Mutations in an antibody Fv against DolP

The target is the BON domain of the outer membrane lipoprotein DolP from Haemophilus influenzae.

Target sequence: DDETLEFKVENAVEKDAQIKAEGRVNAVSYNGRVLLIGQVPNSDVKDTATALAKGVEGVNEVYNELTVSP

Starting antibody, numbered sequentially along each chain: VH: QVQLVQSGAEVKKPGSSVKVSCKASGYTFRTSVMHWVRQAPGQGLEWMGEILSILDGEDYNQRFKGRVTITADESTSTAYMELSSLRSEDTAVYYCARGSPESYHVFDIWGQGTLVTVSS VL: DIVMTQTPLSLSVTPGQPASISCRSSQSLLYHNGYNDLHWYLQKPGQSPQLLIYEASNRASGVPDRFSGSGSGTDFTLKISRVEAEDVGVYYCMQSLSRLITFGQGTKLEIK

Folding the sequences together gives this model.
């Protein structure tokens, strides 16, 4: 369900050490469509978050609204 | 500034429907979750459901399933809540509330409320 | 459903004195990121609710520092160090750990 997918996406994104150490990412999911919100330290990490989210089974689309906050 | 402005009070008969609007301004509507919460006279708060238009996603409190429909119009930044098959116990103030940009389920801005009275 | 229980349901406080409101949940509100999905709202007479405390202990913008939140897991407390006349209203805790959001019953605070 959506709560389970949100949890899986957030865990997948937190496998990136910079996101885990310096960021905060929340995922909102409806039927495999995911929105990422929160903060990350730089734009490369923002792109990494999208890639990691897309790799989760059950994710069909990812919209990334993370803000870059050095 | 960020505002949520709701439609005016309504008086309805049992068995009819009501549709309450909530116009947002001052922030990006399509990427923010909008919640609906009601409060019967002298009672507490009851969450009804939510909508996130960028994902075409909505979710409802099962207590209302089948009677409540939440929609959004991105072009006018307006959310709607329609409650059908009205009963007298549906008399309440209905609020829209924005999920904060940082955490979707923290309601940081609330509309002024819309009183819906259901009486014969 | 996660049941939220507030105590007391009403209290009457002399201005300048402290007040304490308890909120207990039927299951832990600690999310995997280390934050508690527990929030406090104040509804002043005739007004919409307003956010007071989010994630157990963070004050919302514009909220005086006499308000503080604490707790984790299933037991949470809202404290007002020195109650003022403007603090009159009904205080609600809310959990957002579950998609089915639920509120406590409310605690009415009055000045005596």
């Amino acid at each position: 369900d959506d709560e389970t997918l949100e949890f899986k996406v957030e865990n997948a994104v937190e496998k990136d050490a910079q996101i885990k150490a310096e960021g905060r990412v929340n995922a909102v999911s409806y039927n495999g469509r995911v929105l990422l919100i929160g903060q990350v330290p730089n734009s490369d990490v923002k792109d990494t978050a999208t890639a990691l989210a897309k790799g989760v089974e059950g994710v069909n689309e990812v919209y990334n609204e993370l803000t870059v906050s050095p | 500034q960020v505002q949520l402005v709701q439609s005016g009070a309504e008086v309805k008969k049992p068995g009819s429907s009501v549709k309450v609007s909530c116009k947002a301004s001052g922030y990006t509507f399509r990427t923010s979750v909008m919640h609906w919460v009601r409060q019967a006279p002298g009672q507490g708060l009851e969450w009804m459901g939510e909508i996130l238009s960028i994902l075409d996603g909505e979710d409802y409190n099962q207590r209302f399933k089948g009677r409540v429909t939440i929609t959004a119009d991105e072009s006018t930044s307006t959310a709607y809540m329609e409650l059908s098959s009205l009963r007298s116990e549906d008399t309440a103030v209905y609020y829209c509330a924005r999920g904060s940009p940082e955490s979707y389920h923290v309601f940081d801005i609330w509309g002024q409320g819309t009183l819906v009275t259901v009486s014969s | 459903d996660i049941v939220m229980t507030q105590t007391p349901l009403s209290l009457s406080v002399t201005p300048g004195q402290p007040a304490s409101i308890s909120c207990r949940s039927s299951q832990s509100l600690l999310y995997h990121n280390g934050y508690n999905d527990l929030h406090w709202y104040l509804q002043k007479p005739g007004q919409s609710p307003q956010l007071l405390i989010y994630e157990a202990s963070n004050r919302a913008s514009g909220v005086p520092d006499r308000f503080s939140g604490s707790g984790s897991g299933t037991d949470f407390t809202l404290k007002i160090s020195r109650v003022e006349a403007e603090d009159v209203g009904v205080y609600y805790c809310m959990q957002s750990l579950s998609r089915l959001i639920t509120f406590g019953q409310g605690t009415k605070l009055e000045i005596k």

All structures and outcomes here are computed predictions, untested by experiment.

Is the variant with heavy Asp56 to Glu and Asp59 to Ile predicted to bind more strongly than the starting design? No, more weakly. Position 56 still only grazes target Arg33. Ile59 makes fuller contact with target Tyr30, but light Arg99 loses touch with that ring, and light His32 loses its hydrogen bond to target Asn11.

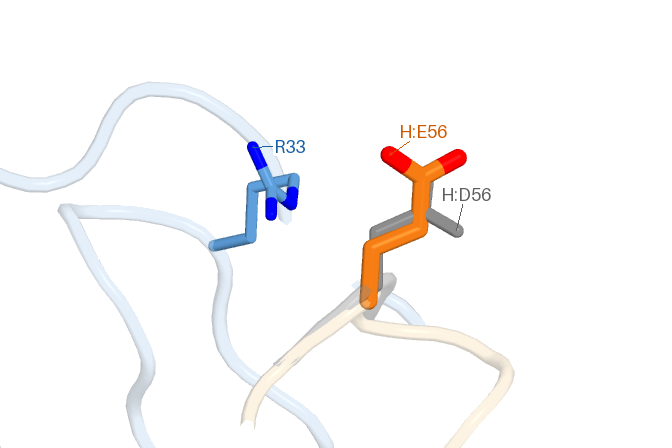
Heavy Asp56 to Glu near target Arg33, with the old side chain gray, the new one orange and the target blue. The close-ups each come from a single predicted structure, whose polar contacts are dashed; the text follows the consensus of the predictions, so the two can differ.

How do heavy Ile54 to Ser, heavy Leu55 to Phe and light Arg99 to Tyr affect predicted binding? They impair it severely. Ile54 and Leu55 cover a target patch including Tyr30, Leu35 and Tyr63, while Arg99 forms salt bridges with target Asp2 and Glu6. The variant cannot be placed reliably on the target, so its contacts are unknown.

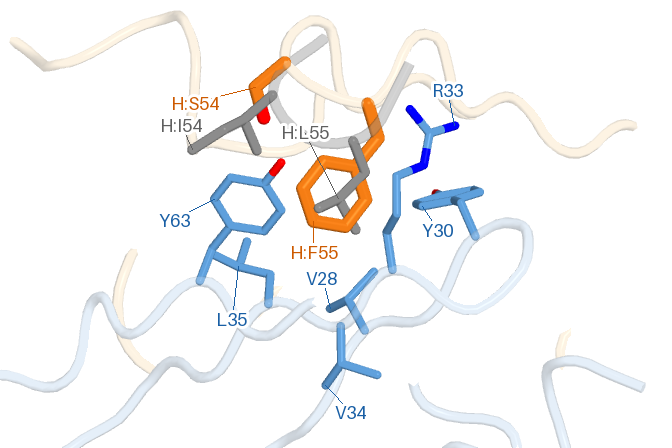
Heavy Leu55 to Phe and Ile54 to Ser, with target Tyr30, Leu35 and Tyr63.

Would heavy Thr31 to Met, with light Tyr31 to Val and His32 to Asp, improve predicted binding? No, it is a large setback. Met31 keeps the contact with target Glu65, but the mutated light residues lose their hydrogen bonds to target Glu10 and Asn11. Valine's side chain cannot supply them, and aspartate probably suits this acidic helix poorly.

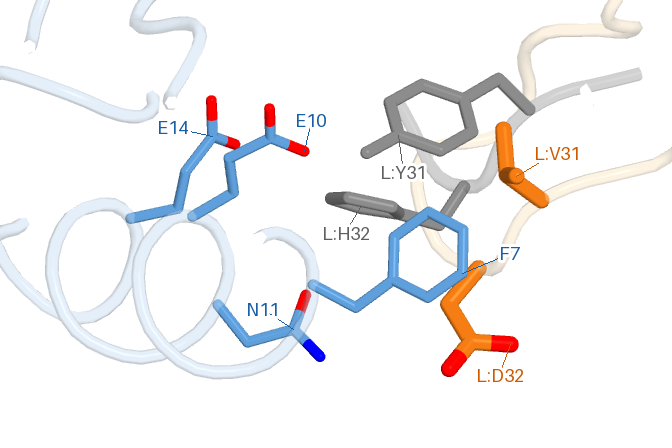
Light His32 to Asp and Tyr31 to Val, with target Phe7, Glu10 and Asn11.

Assume heavy Tyr104 to Arg and light Ser98 to Thr are introduced. Is binding predicted to drop? No, it stays level. Arg104 gains a salt bridge to target Glu6 but gives up tyrosine's contact with target Ile37, and hydrogen bonds lost elsewhere may offset the gain. Position 98 remains at the fringe.

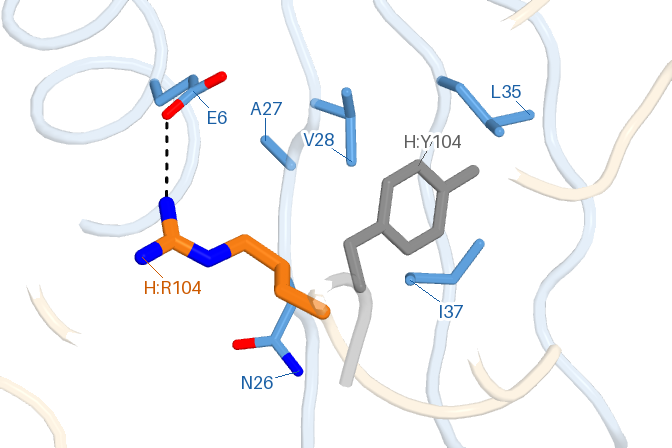
Heavy Tyr104 to Arg, with target Glu6, Val28 and Ile37.

Is predicted binding diminished by heavy Ile54 to Tyr and light Tyr31 to Lys? No, it is essentially undiminished. Tyr54 keeps target Tyr63 and also reaches Leu35 and Glu65, while Lys31 replaces a hydrogen bond to target Glu10 with a salt bridge. Light His32 shifts its bond from target Glu10 to Glu14, and the exchanges appear to balance.

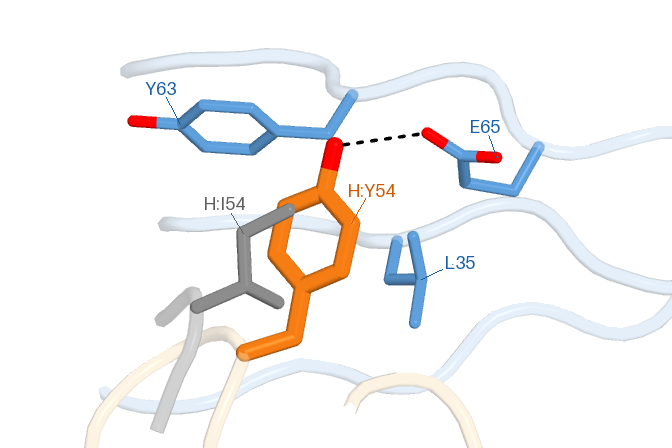
Heavy Ile54 to Tyr, with target Leu35, Tyr63 and Glu65.

Would heavy Glu102 to Asp, Ser103 to Asn and Tyr104 to Arg be expected to bind less well than the incumbent? No, slightly better, and this variant becomes the incumbent. Arg104 again pairs with target Glu6, Asp102 adds a hydrogen bond to target Gln39, and Asn103 stays peripheral. Arg104 brought no net gain earlier, so its neighbours may matter.

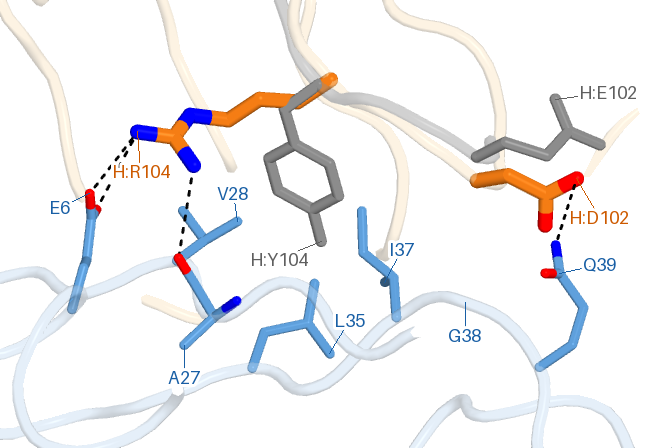
Heavy Tyr104 to Arg and Glu102 to Asp, with target Glu6, Val28 and Gln39.

Do heavy Leu55 to Met and Asp59 to Phe make a stronger predicted binder? No, a weaker one. Methionine retains most of leucine's contacts but misses target Val28, and Phe59, like aspartate, only skims target Tyr30. Branched leucine may fit these strands better, though its effect is not isolated.

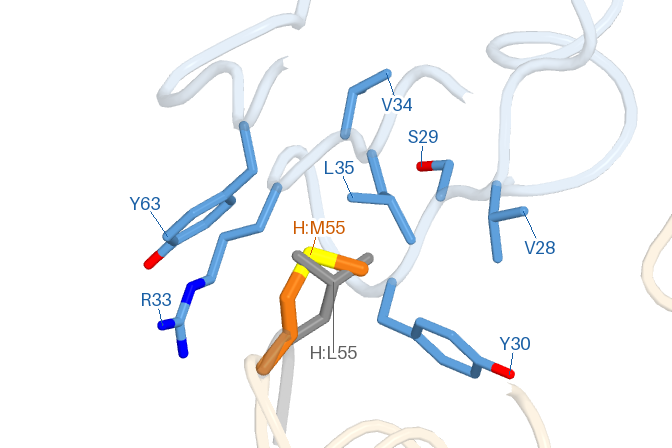
Heavy Leu55 to Met, with target Val28, Tyr30, Leu35 and Tyr63.

What is the predicted outcome of heavy Gly57 to Tyr and light Ser98 to Gly? Impaired binding. Tyr57 lies against target Tyr30, which glycine hardly reached, but heavy Glu50 and Leu52 lose their hold on that residue, suggesting that the new ring displaces them. Gly98 loses a faint contact with target Glu3.

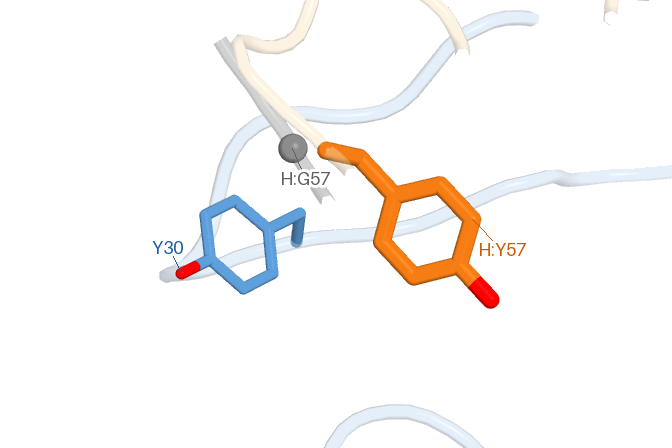
Heavy Gly57 to Tyr, with target Tyr30.

Would adopting heavy Gly99 to Ala and light Ser98 to Thr improve predicted binding? Yes, slightly, and both are carried forward. Heavy position 99 has no lasting target contact before or after, and threonine only brushes target Glu3, as serine did. The contacts do not explain the gain.

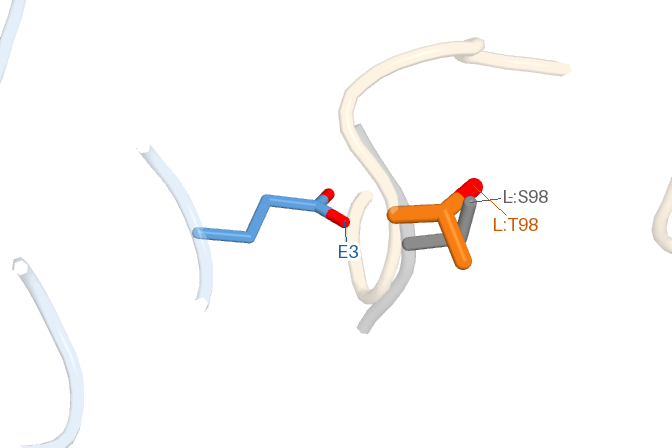
Light Ser98 to Thr, with target Glu3.

Suppose heavy Asp102 to Glu and light Thr98 to Ser are introduced. Is binding predicted to fall? No, it holds about level, and the incumbent stays. The longer glutamate loses the hydrogen bond to target Gln39, suggesting that this bond matters little, and position 98 remains marginal.

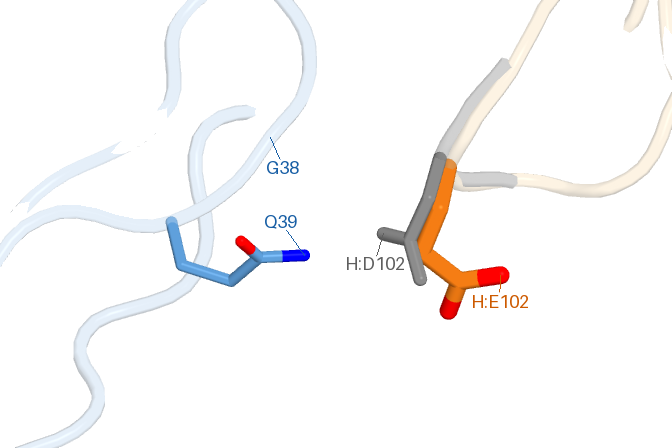
Heavy Asp102 to Glu, with target Gly38 and Gln39.

Is modelled binding diminished with heavy Glu50 to Tyr and light Arg99 to Asp? Yes, greatly. Tyr50 loses the hydrogen bond to target Tyr30. Asp99 forfeits salt bridges to target Asp2 and Glu6 and puts a negative charge beside target Glu3, making repulsion a likely contributor.

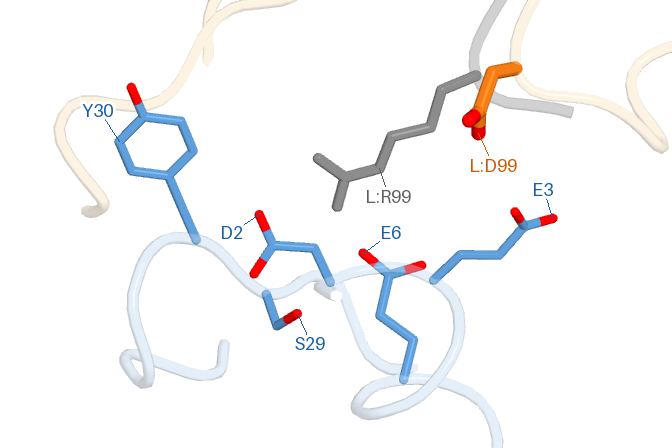
Light Arg99 to Asp, with target Asp2, Glu3 and Glu6.

Would the variant with heavy Val33 to Phe and Phe107 to Ile bind less well? No, it is predicted to bind better and becomes the incumbent. Phe33 reaches target Val28 and Tyr30, where valine made no stable contact, and heavy Asp59 takes over the Tyr30 hydrogen bond from heavy Glu50. The added hydrophobic contact is a plausible cause, although position 107, off the target in both forms, could act indirectly.

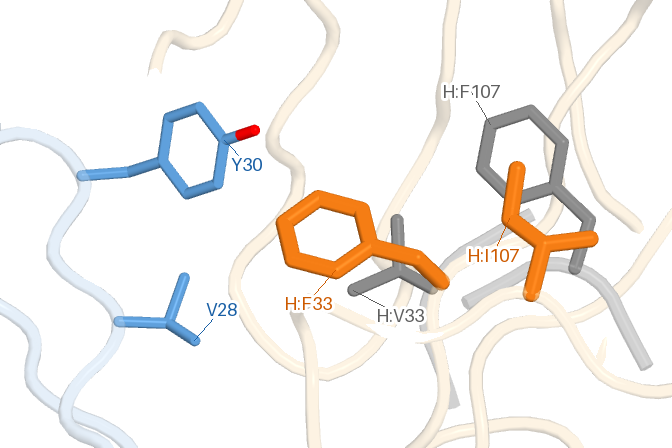
Heavy Val33 to Phe and Phe107 to Ile, with target Val28 and Tyr30.

Is the variant with heavy Ile54 to Tyr and Glu58 to Val a stronger predicted binder? No, about equivalent, so it is not kept. Tyr54 gains a hydrogen bond to target Glu65, but target Arg33 loses its bond to the position 54 backbone and its salt bridge with heavy Asp56. Position 58 stays peripheral.

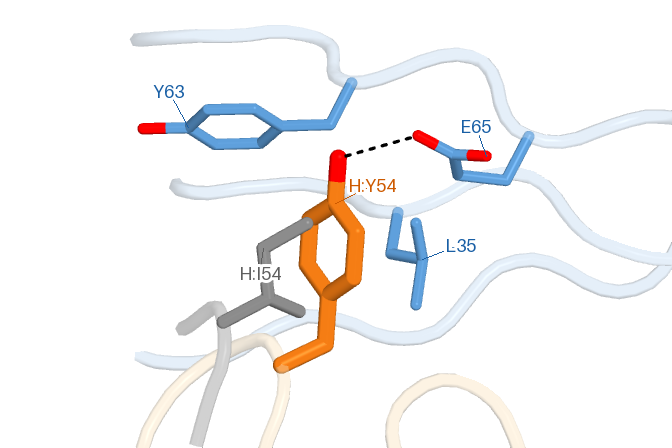
Heavy Ile54 to Tyr, with target Leu35, Tyr63 and Glu65.

How does predicted binding respond to heavy Asp102 to Glu and Arg104 to Tyr? It is impaired. Glu102 hydrogen-bonds to target Gln39 and Tyr104 regains target Ile37, but the salt bridge to target Glu6 disappears, as does the backbone bond from heavy Leu55 to target Arg33. Glu102 was tolerated earlier, which points tentatively to losing arginine.

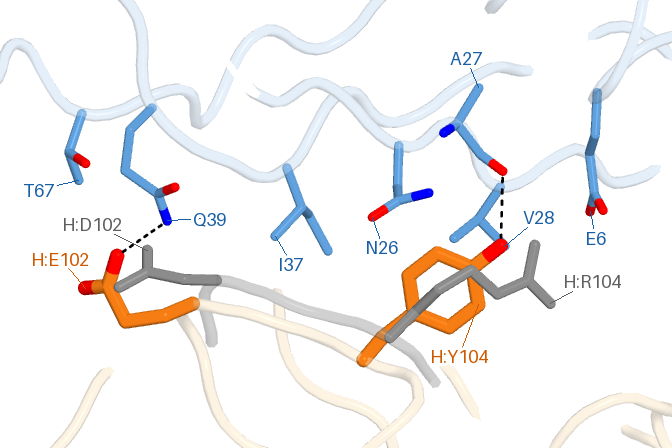
Heavy Arg104 to Tyr and Asp102 to Glu, with target Glu6, Ile37 and Gln39.

Would switching to heavy Asp59 to Ile and light Tyr31 to His improve on the incumbent? No, it is a predicted setback. Ile59 loses aspartate's hydrogen bond and contact with target Tyr30, while the shorter His31 scarcely reaches target Glu10, which tyrosine bonded. Either loss could be responsible.

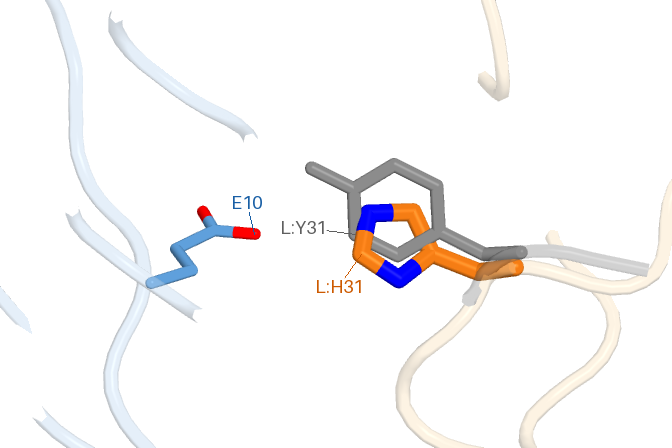
Light Tyr31 to His, with target Glu10.

With heavy Ala99 to Val, Arg104 to Tyr and His105 to Arg, is binding predicted to drop? Yes, it drops. Tyr104 again gives up the salt bridge to target Glu6, along with hydrogen bonds to target Asn26 and Ala27. Neither Val99 nor Arg105 engages the target, so a charge one position along appears to be no substitute.

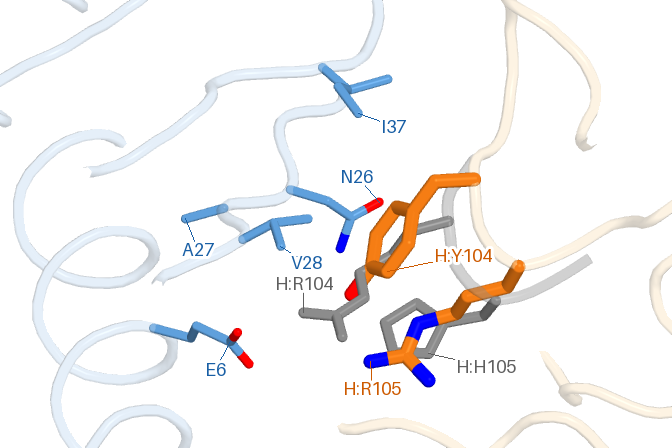
Heavy Arg104 to Tyr and His105 to Arg, with target Glu6, Asn26 and Ala27.

Is computed binding diminished by heavy Pro101 to Met with light Tyr31 to Lys and Arg99 to Ser? Yes, it is diminished. Ser99 makes a backbone hydrogen bond to target Glu3 but lacks arginine's salt bridge to Glu6. Lys31, which paired with target Glu10 in an earlier variant, here sits near the like-charged target Arg24. Position 101 still only grazes target Ile37.

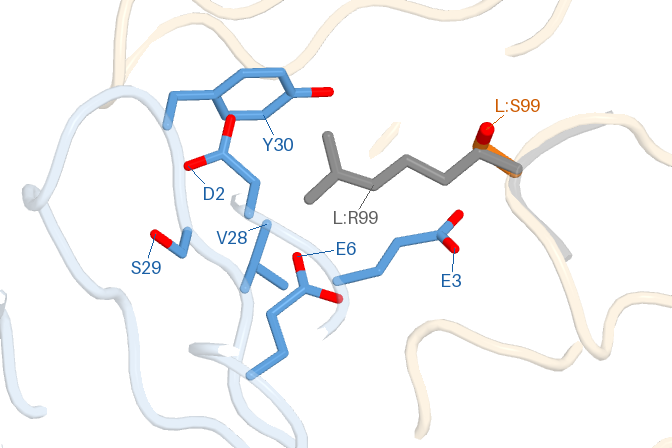
Light Arg99 to Ser, with target Glu3, Glu6 and Ser29.

Would heavy Glu58 to Tyr with Asp59 to Phe be expected to bind less well than the incumbent? Yes, slightly less well. Neither ring settles against target Tyr30, and aspartate's hydrogen bond to it is lost. Heavy Glu50 resumes that bond, perhaps softening the cost.

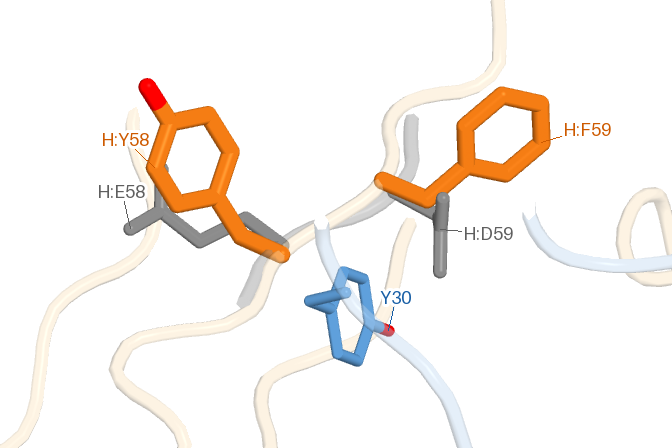
Heavy Asp59 to Phe and Glu58 to Tyr, with target Tyr30.

The best design overall carries heavy Val33 to Phe, Gly99 to Ala, Glu102 to Asp, Ser103 to Asn, Tyr104 to Arg and Phe107 to Ile, plus light Ser98 to Thr. It is predicted to bind far better than the starting antibody, with a confidently modelled interface.

Final sequence: VH: QVQLVQSGAEVKKPGSSVKVSCKASGYTFRTSFMHWVRQAPGQGLEWMGEILSILDGEDYNQRFKGRVTITADESTSTAYMELSSLRSEDTAVYYCARASPDNRHVIDIWGQGTLVTVSS VL: DIVMTQTPLSLSVTPGQPASISCRSSQSLLYHNGYNDLHWYLQKPGQSPQLLIYEASNRASGVPDRFSGSGSGTDFTLKISRVEAEDVGVYYCMQSLTRLITFGQGTKLEIK

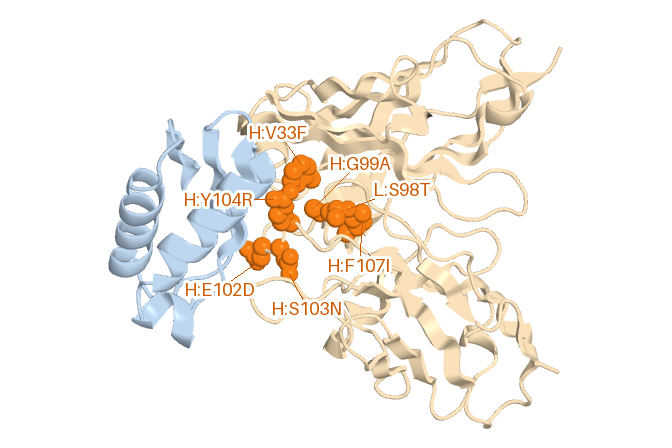
The final complex, with the target pale blue, the antibody pale orange and side chains that differ from the start as orange spheres.

On the target's strands, the predictions favor hydrophobic cover for Val28, Tyr30, Leu35 and Tyr63, supplied by an aromatic ring at heavy 33 and aliphatic side chains at heavy 52, 54 and 55. Position 54 also accepts tyrosine, whereas both variants replacing Leu55 fare worse. Polar partners border this patch: heavy Asp59 hydrogen-bonds to target Tyr30, and heavy Asp56 and light Glu55 pair with target Arg33 and Arg24 respectively.

Along the target's acidic helix, they favor positive charges and hydrogen-bond donors: arginines at light 99 and heavy 104 for target Glu6, and light Tyr31 and His32 for target Glu10. Because the mutations come in groups, these preferences are inferences. The predictions argue against acidic residues facing the helix, replacing light Arg99, hydrophobic residues at heavy 59, and bulk at heavy 57 that gains contact with target Tyr30 at the expense of its existing partners.